# A helical minibinder against an Imm33-like domain: a case study

The target was an Imm33-like domain-containing protein from Mycobacteriales, and the sequence used may be only one domain of it. The binder was a minibinder of 63 residues, altered step by step, with each variant judged against the best design so far, called the parent. Every structure and every outcome described here is a model's prediction; nothing was measured, and whether any of these designs binds is unknown.

Target sequence: MWYQREVADSVGLAAELDFPRYDQYAMTCERFASADTVLMHRYAHEEDQSGWYIGYPGDDHDHDEAQLHHAYLYELAVAKPAIIGFLALPPDCSVLVGGGAPLVVRHREPLPVREGSLLATMFGDDQTP

Starting design: MSKLTRLRKKIKMDLLEALIVIAKEEGLSPEEAREKYPDYYDAIDADDEEFEEAVRRFKEFLQ

This is the structural model for those sequences.
Amino acid sequence: MWYQREVADSVGLAAELDFPRYDQYAMTCERFASADTVLMHRYAHEEDQSGWYIGYPGDDHDHDEAQLHHAYLYELAVAKPAIIGFLALPPDCSVLVGGGAPLVVRHREPLPVREGSLLATMFGDDQTP
Amino acid sequence: MSKLTRLRKKIKMDLLEALIVIAKEEGLSPEEAREKYPDYYDAIDADDEEFEEAVRRFKEFLQ
């Protein structure tokens, strides 16, 4: 929770934190665990659904709906700890993880990483788009 | 087209468009941004057609 709060604060969303339960489901793909880069997007959510899609960006494994999976958030977090910090971002956020400093987008607008924030400290100013 | 493919494409378009917006704020063309931030464009794994669609979408949004 502290880490997720600091990540949200880095992009100006600390007032809109939306903590999921780790026993909620997310949508993912078969190649998630092996991918170096993931796309994340949060839909409106309720009950046992976190609203997260977290998946591999490449198209060399898809074309078959049988590859769309539901998994518990805790399973995905164990497999790729790099996603943990972003899990409390509100609906309509998208995140690119793995291209350098994370790229965060909400309502089709990029959210700049605030100077002096946790994300700025972790990734450095020169690596932020 | 499958649900997974549709979902991934939507997310890729939003991310590509965001990179184009960032580039414009820096005074760069979309093509110059692709050269300056190759790791982000590589990570999104978008082909030239997807990039051109993101450029078209960005230009329509400004209209």

The target site was mostly an exposed face of β-strands edged by loops. Its centre was greasy, with Leu39, Leu96, Leu103 and Val105 on strands. To one side lay Met27, Tyr43, Tyr53 and Leu68; to another, Pro110 and Pro129. Polar and charged groups ringed this surface: the loop from Tyr56 to Asp59, and the pair Arg108 and Glu109.

In the starting model, the binder's first helix did most of the work. Its Leu4, Leu7 and Ile11 lay near Tyr53, its Leu15 sat on Leu96 and Leu103, and its Ala18, Val21 and Ile22 met Pro110. Arg8 and Lys12 reached the loop at Pro57, and Glu17 formed a salt bridge with the target's Arg108. The third helix added Tyr40, Ala43 and Ile44, and the loop after it added Asp45.

Variant 1. The first change was Y40K, on the binder's third helix. Tyr40 packed against the target's Gly99, Gly100, Ala101 and Pro129, and its side chain hydrogen-bonded to the backbone of Ala101 and Gln127. The variant scored below the parent, so the starting design was kept. Lys40 held only the hydrogen bond to the backbone of Ala101. The likely reason is that lysine has no aromatic ring to cover this loop surface.

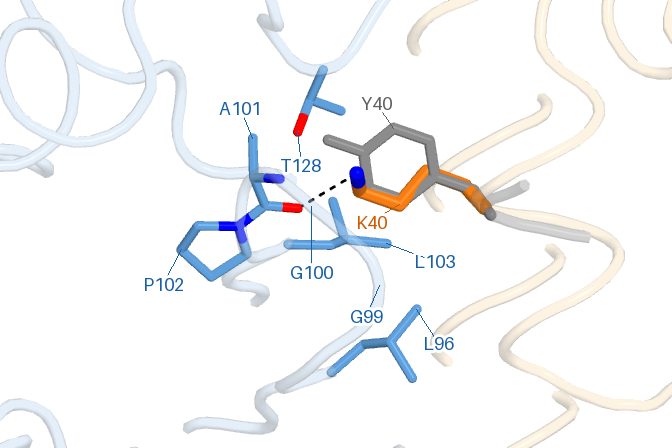
Close-up of Y40K near the target's Gly99, Gly100, Ala101 and Leu103, with the old side chain gray, the new one orange and the target's residues blue. The close-ups each come from a single predicted structure, whose polar contacts are dashed; the text goes by what most predictions agree on, which may be fewer bonds.

Variant 2. L7I exchanged one aliphatic side chain for another of equal size on the first helix. Leu7 packed on two target tyrosines, Tyr43 and Tyr53. This variant scored above the parent and became the new parent. Ile7 kept both tyrosines and also touched Met27. The branched shape of isoleucine may suit this greasy patch slightly better, though one added contact is thin evidence.

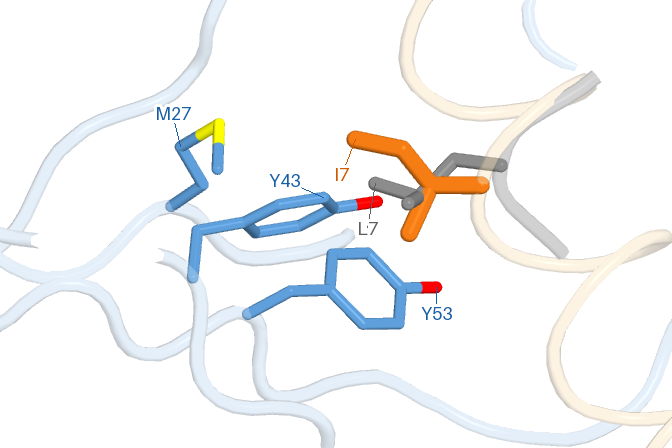
Close-up of L7I beside the target's Met27, Tyr43 and Tyr53.

Variant 3. D45Q replaced a short, negatively charged residue with a longer, neutral one in the loop after the third helix. Asp45 made only marginal contact with the target's Pro57 and Gly58. The predicted effect was positive, and the change was carried forward. Gln45 settled against Pro57, while Tyr40, itself unchanged, now also packed on Leu96. The extra length of glutamine probably helped it reach the proline.

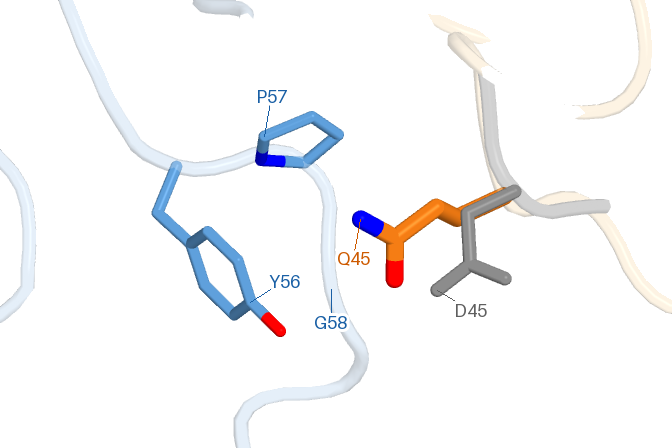
Close-up of D45Q at the target loop of Tyr56, Pro57 and Gly58.

Variant 4. L15V shortened a side chain in the middle of the first helix. Leu15 packed on the target's Ser94, Leu96 and Leu103, at the centre of the site. The change was predicted to be strongly deleterious, and the parent stood. Val15 made only faint contact with its surroundings. Elsewhere, Asp14 lost its hydrogen bond to Ser94 and Tyr40 its contact with Leu96, while Lys9 gained a salt bridge with Asp59. Valine is smaller than leucine, and so probably filled the space less well.

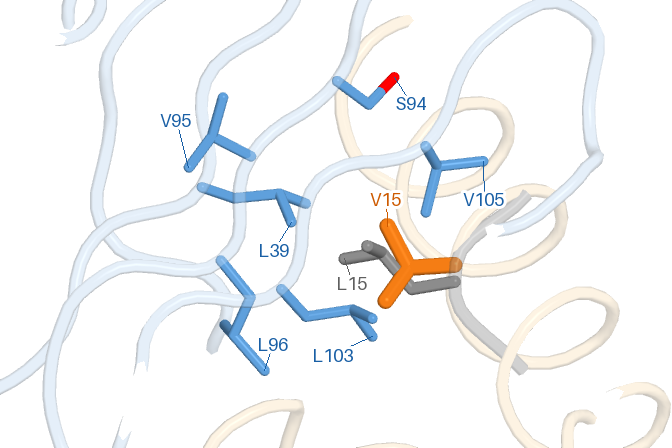
Close-up of L15V among the target's Leu39, Ser94, Leu96, Leu103 and Val105.

Variant 5. I44Y put a large aromatic residue at the end of the third helix. Ile44 packed on the target's Leu96. The variant scored far below the parent, which was retained. The model did not place Tyr44 reliably, so its new contacts cannot be read. Tyrosine's greater bulk may not fit where isoleucine did, but that is only an inference.

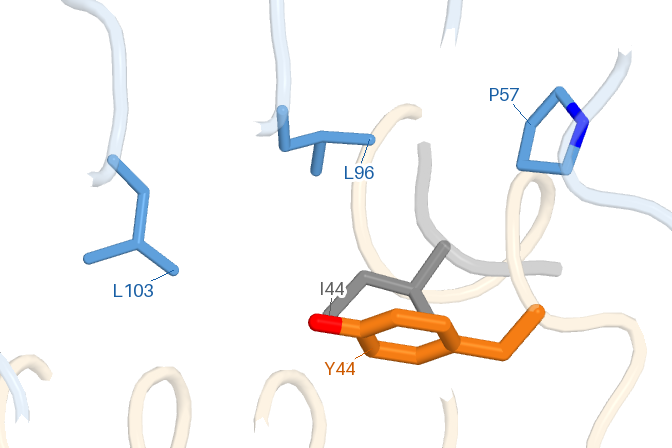
Close-up of I44Y near the target's Pro57, Leu96 and Leu103.

Variant 6. Two changes on the first helix were made together, R8M and I11L. Arg8 packed along Pro57, Gly58 and Asp59, hydrogen-bonded to the backbone of Gly58 and formed a salt bridge with Asp59. Ile11 packed on Leu39, His41 and Tyr53. The pair was predicted to bind much worse, and neither change was kept. Met8 turned to Leu39, Gly55 and His63, and Leu11 touched Leu39, Met40 and His41 but no longer Tyr53. Methionine has no charge with which to answer Asp59, which probably contributed; how much each change cost cannot be separated.

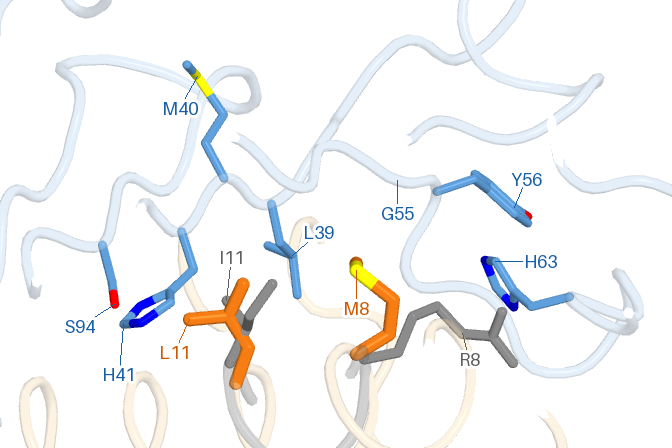
Close-up of R8M and I11L near the target's Leu39, Met40, His41, Gly55 and His63.

Variant 7. K3P placed a proline near the start of the first helix. Lys3 packed on the target's Leu68. The variant scored below the parent, so Lys3 stayed. Pro3 still packed on Leu68, but contacts farther along the helix were lost: the hydrogen bonds from Arg8 to the backbone of Gly58 and from Lys12 to the backbone of Pro57, and the packing of Lys10 on His41. The local contact does not explain the result; proline's rigidity may have disturbed the helix.

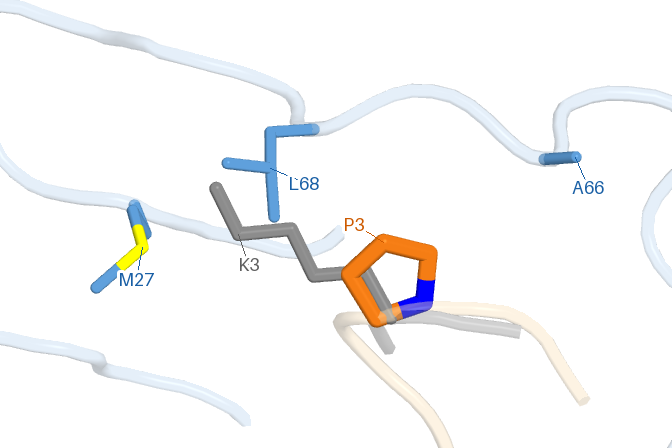
Close-up of K3P beside the target's Met27, Ala66 and Leu68.

Variant 8. Y40K was tried again on the newer parent, this time with Q45M. Tyr40 now packed on Leu96, Ala101, Leu103 and Pro129 and hydrogen-bonded to the backbone of Ala101, while Gln45 packed on Pro57. The combination was predicted to be deleterious, and the parent was unchanged. Lys40 kept Leu96 and the hydrogen bond but lost the rest. Met45 gained ground, touching Tyr56, Pro57 and Gly58. Since Y40K alone had also scored below its parent, the lost aromatic packing is a reasonable suspect; the effect of Q45M remains unresolved.

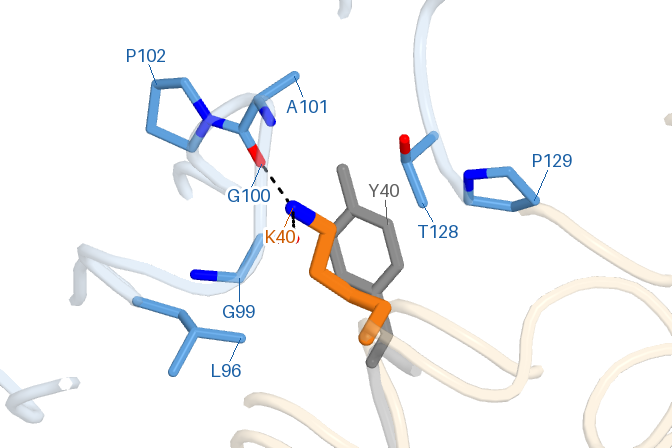
Close-up of Y40K, from the variant that also carried Q45M, near the target's Leu96, Ala101 and Pro129.

Variant 9. A18N introduced a polar side chain on the first helix. Ala18 packed on the target's Val105 and Pro110. The variant scored far below the parent, and the alanine was kept. On paper the new residue did more: Asn18 touched Val105, Glu109 and Pro110 and hydrogen-bonded to the backbone of Glu109. More contacts did not mean a better prediction. A larger, polar side chain may be poorly suited to a spot lined by valine and proline.

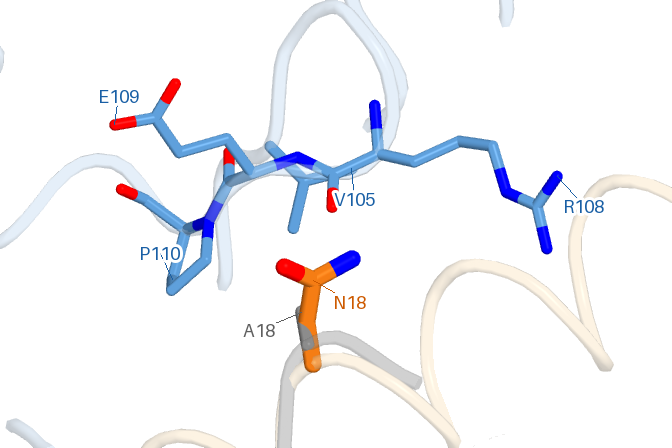
Close-up of A18N near the target's Val105, Arg108, Glu109 and Pro110.

Variant 10. L15E returned to the centre of the first helix and put a negative charge there. Leu15 packed on Ser94, Leu96 and Leu103, as before. This change was predicted to be highly deleterious, and Leu15 remained. The model gave no dependable position for Glu15, so its contacts are unknown. A charged group among the target's leucines is likely to be costly.

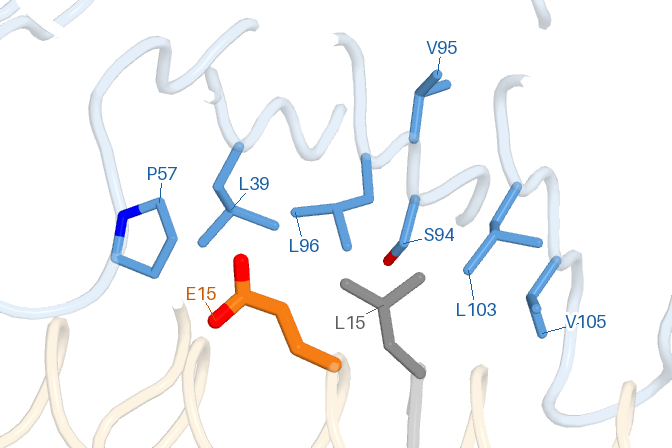
Close-up of L15E among the target's Leu39, Val95, Leu96, Leu103 and Val105.

Variant 11. I7L restored the leucine of the starting design at position 7, now with Gln45 present. Ile7 packed on Met27, Tyr43 and Tyr53. The variant was predicted to bind worse than the parent, so isoleucine stayed. Leu7 kept Met27 and Tyr43 but lost Tyr53, and Tyr40 no longer packed on Leu96. The result agrees with the earlier L7I comparison: the two side chains are equally greasy, so shape is the likelier difference.

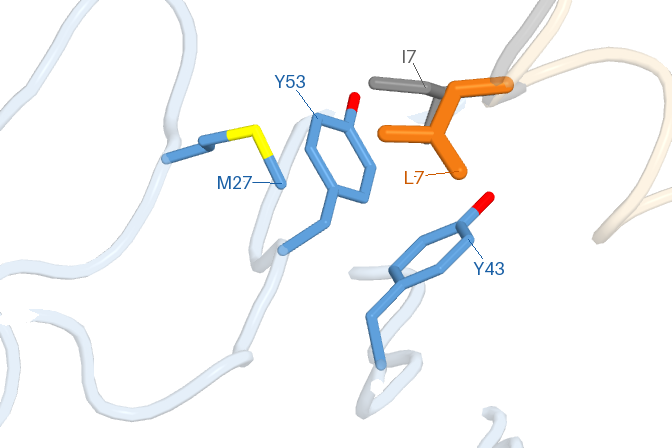
Close-up of I7L beside the target's Met27, Tyr43 and Tyr53.

Variant 12. L15F was combined with F61V, on the fourth helix. Leu15 packed on Ser94, Leu96 and Leu103, and Phe61 lay only lightly against Arg108 and Glu109. The pair scored far below the parent and was not adopted. Phe15 made more contacts than leucine had, adding Leu39, Val95 and Val105, while Val61 had no lasting contact with the target. Ile44 also lost Leu96. Phenylalanine may be too bulky for this position, but the pairing leaves the blame unassigned.

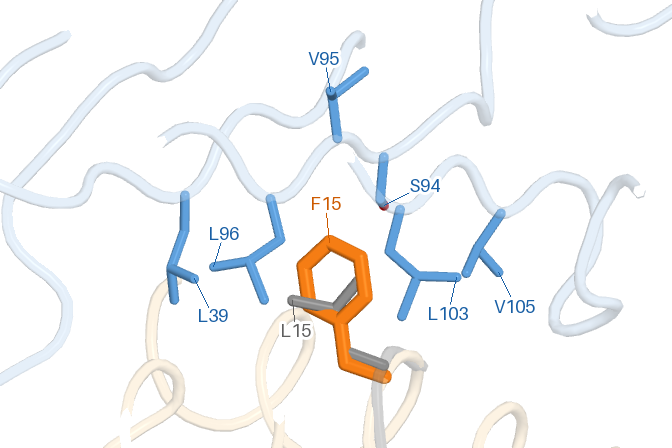
Close-up of L15F, from the variant that also carried F61V, among the target's Leu39, Ser94, Val95, Leu96 and Leu103.

Variant 13. I11T and R57Y were made together, on the first and fourth helices. Ile11 packed on Leu39, His41 and Tyr53. Arg57 packed on the target's Arg108 despite the like charges. The predicted effect was neutral, and the parent was kept. Thr11 touched only His41, whereas Tyr57 packed on Arg108 and hydrogen-bonded to it. A loss of greasy contact may have been offset by relief of the charge clash, but the pair cannot show this.

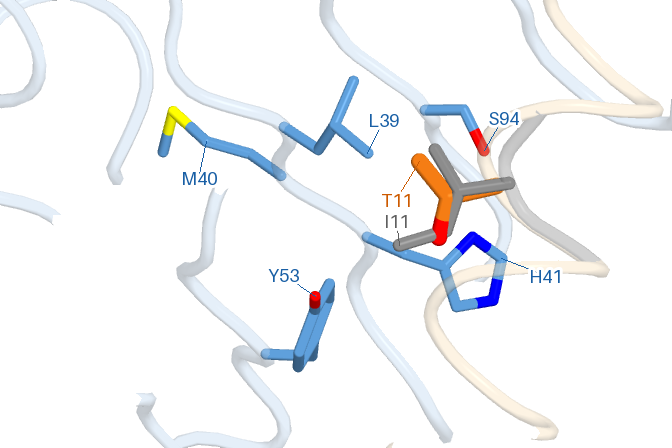
Close-up of I11T, from the variant that also carried R57Y, near the target's Leu39, His41 and Tyr53.

Variant 14. Two aromatic residues entered the first helix through E17Y and I22F. Glu17 formed a salt bridge with the target's Arg108, and Ile22 packed on Pro110 and Pro129. The variant scored below the parent, which stood. Tyr17 hardly met Arg108, while Phe22 spread over Leu103, Pro110, Pro112 and Pro129. The lost salt bridge is a plausible cause, since tyrosine carries no negative charge, but I22F was not tested alone.

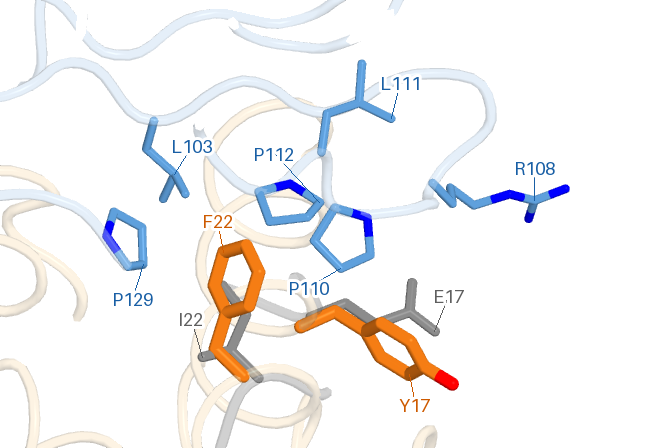
Close-up of E17Y and I22F near the target's Leu103, Arg108, Pro110, Pro112 and Pro129.

Variant 15. L15M was paired with A43S, on the third helix. Leu15 packed on Ser94, Leu96 and Leu103; Ala43 packed on Thr37 and Leu96. The pair was predicted to bind far worse, and the parent was retained. Met15 packed on Val95, Leu96, Leu103 and Val105, and Ser43 kept both of alanine's contacts. Asp14 exchanged its hydrogen bond to Ser94 for a salt bridge with Arg108. These contacts do not account for so large a drop, and the two changes cannot be told apart.

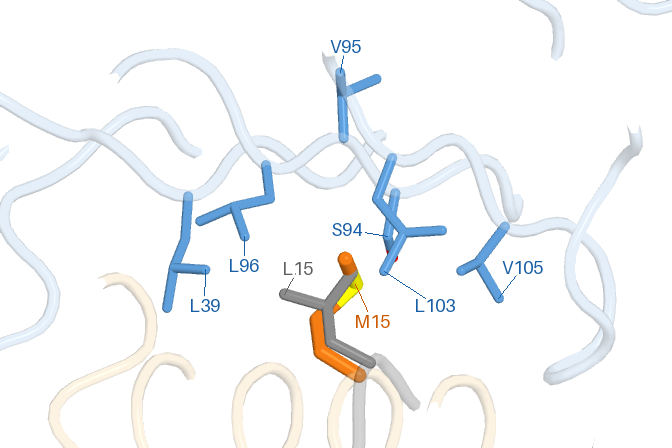
Close-up of L15M, from the variant that also carried A43S, among the target's Ser94, Val95, Leu96, Leu103 and Val105.

Variant 16. K12Y exchanged a flexible, positively charged residue on the first helix for an aromatic one. Lys12 packed on Leu39 and hydrogen-bonded to the backbone of Pro57. The change was predicted to be deleterious, and lysine stayed. Tyr12 looked well engaged, packing on Leu39 and Pro57 and hydrogen-bonding to the backbone of Gly58. However, Arg8 lost its packing on Pro57 and Ala43 its packing on Leu96. The larger ring may have displaced these neighbours, though this is uncertain.

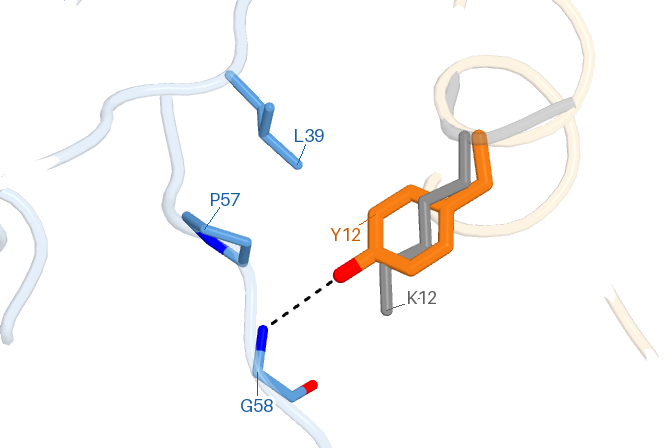
Close-up of K12Y near the target's Leu39, Pro57 and Gly58.

Variant 17. V21L on the first helix was combined with F61R on the fourth. Val21 packed on the target's Pro110, and Phe61 made slight contact with Arg108 and Glu109. The pair scored above the parent and became the new parent. Leu21 still packed on Pro110. Arg61 formed a salt bridge with Glu109, packed on Arg108 and hydrogen-bonded to its backbone, although the two arginines placed like charges close together. The new salt bridge is a likely contributor, but V21L may also have helped.

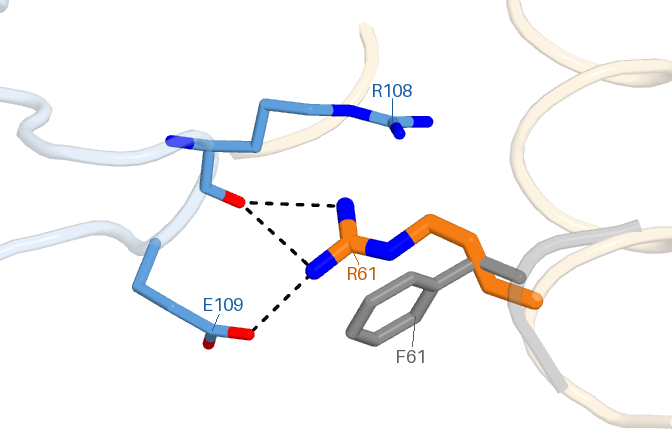
Close-up of F61R, from the variant that also carried V21L, beside the target's Arg108 and Glu109.

Variant 18. Y37H changed a loop residue that leads into the third helix. Tyr37 packed on the target's Pro129. The variant was predicted to bind worse than the parent, and tyrosine was kept. His37 had no stable contact with the target. Histidine's ring is smaller and more polar than tyrosine's, which probably made it a weaker partner for the proline.

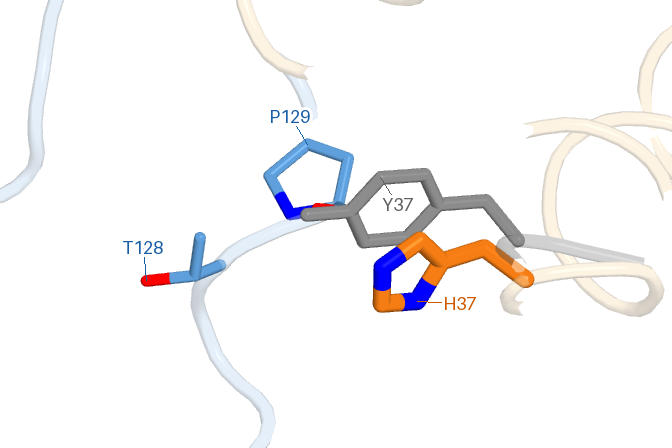
Close-up of Y37H near the target's Thr128 and Pro129.

The overall best design was therefore the parent set by variant 17. It carried four changes from the starting design, L7I, V21L, D45Q and F61R, and scored far above it. Its interface was modelled with confidence, which is not evidence of real binding.

Final design: MSKLTRIRKKIKMDLLEALILIAKEEGLSPEEAREKYPDYYDAIQADDEEFEEAVRRFKERLQ

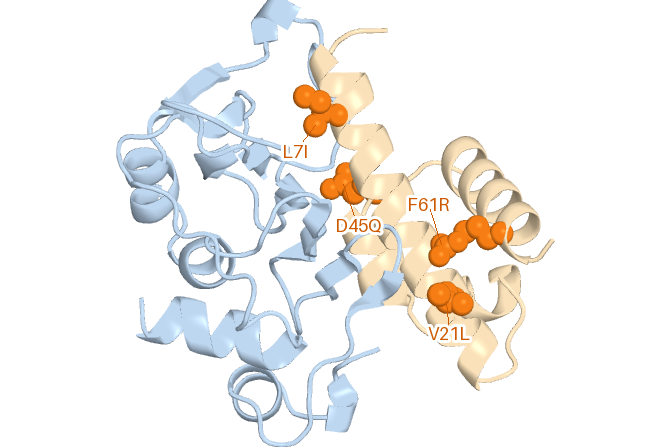
The whole final complex, with the target pale blue, the binder pale orange and the side chains that differ from the starting design as orange spheres.

What this target wants from a binder, as far as the predictions can say, is a greasy helix across its strands with polar groups at the edges. Position 15 is the clearest case. Leucine is favored against Leu96 and Leu103; valine and glutamate each scored far lower alone, as did phenylalanine and methionine in pairs. Nearby, the predictions favor isoleucine at 7, facing Tyr53, and at 44, facing Leu96, and a small, nonpolar alanine at 18, by Val105 and Pro110. Position 11 is less certain, because threonine there was neutral when paired with R57Y.

Around the loops, tyrosine is favored at 40, where lysine did worse alone and in a pair, and at 37, against Pro129. Lysine is preferred to tyrosine at 12 and to proline at 3, and glutamine to aspartate at 45.

Charge appears useful where it meets its opposite: arginine at 8 near Asp59, glutamate at 17 near Arg108, and arginine at 61 near Glu109. Each of these rests on paired changes, so the individual effects remain open. The predictions advise against polar or charged groups in the greasy centre, and against swapping a well-fitted side chain for a bulkier one merely to gain contacts. Asn18, Phe15 and Tyr12 all touched more of the target, yet their variants scored lower.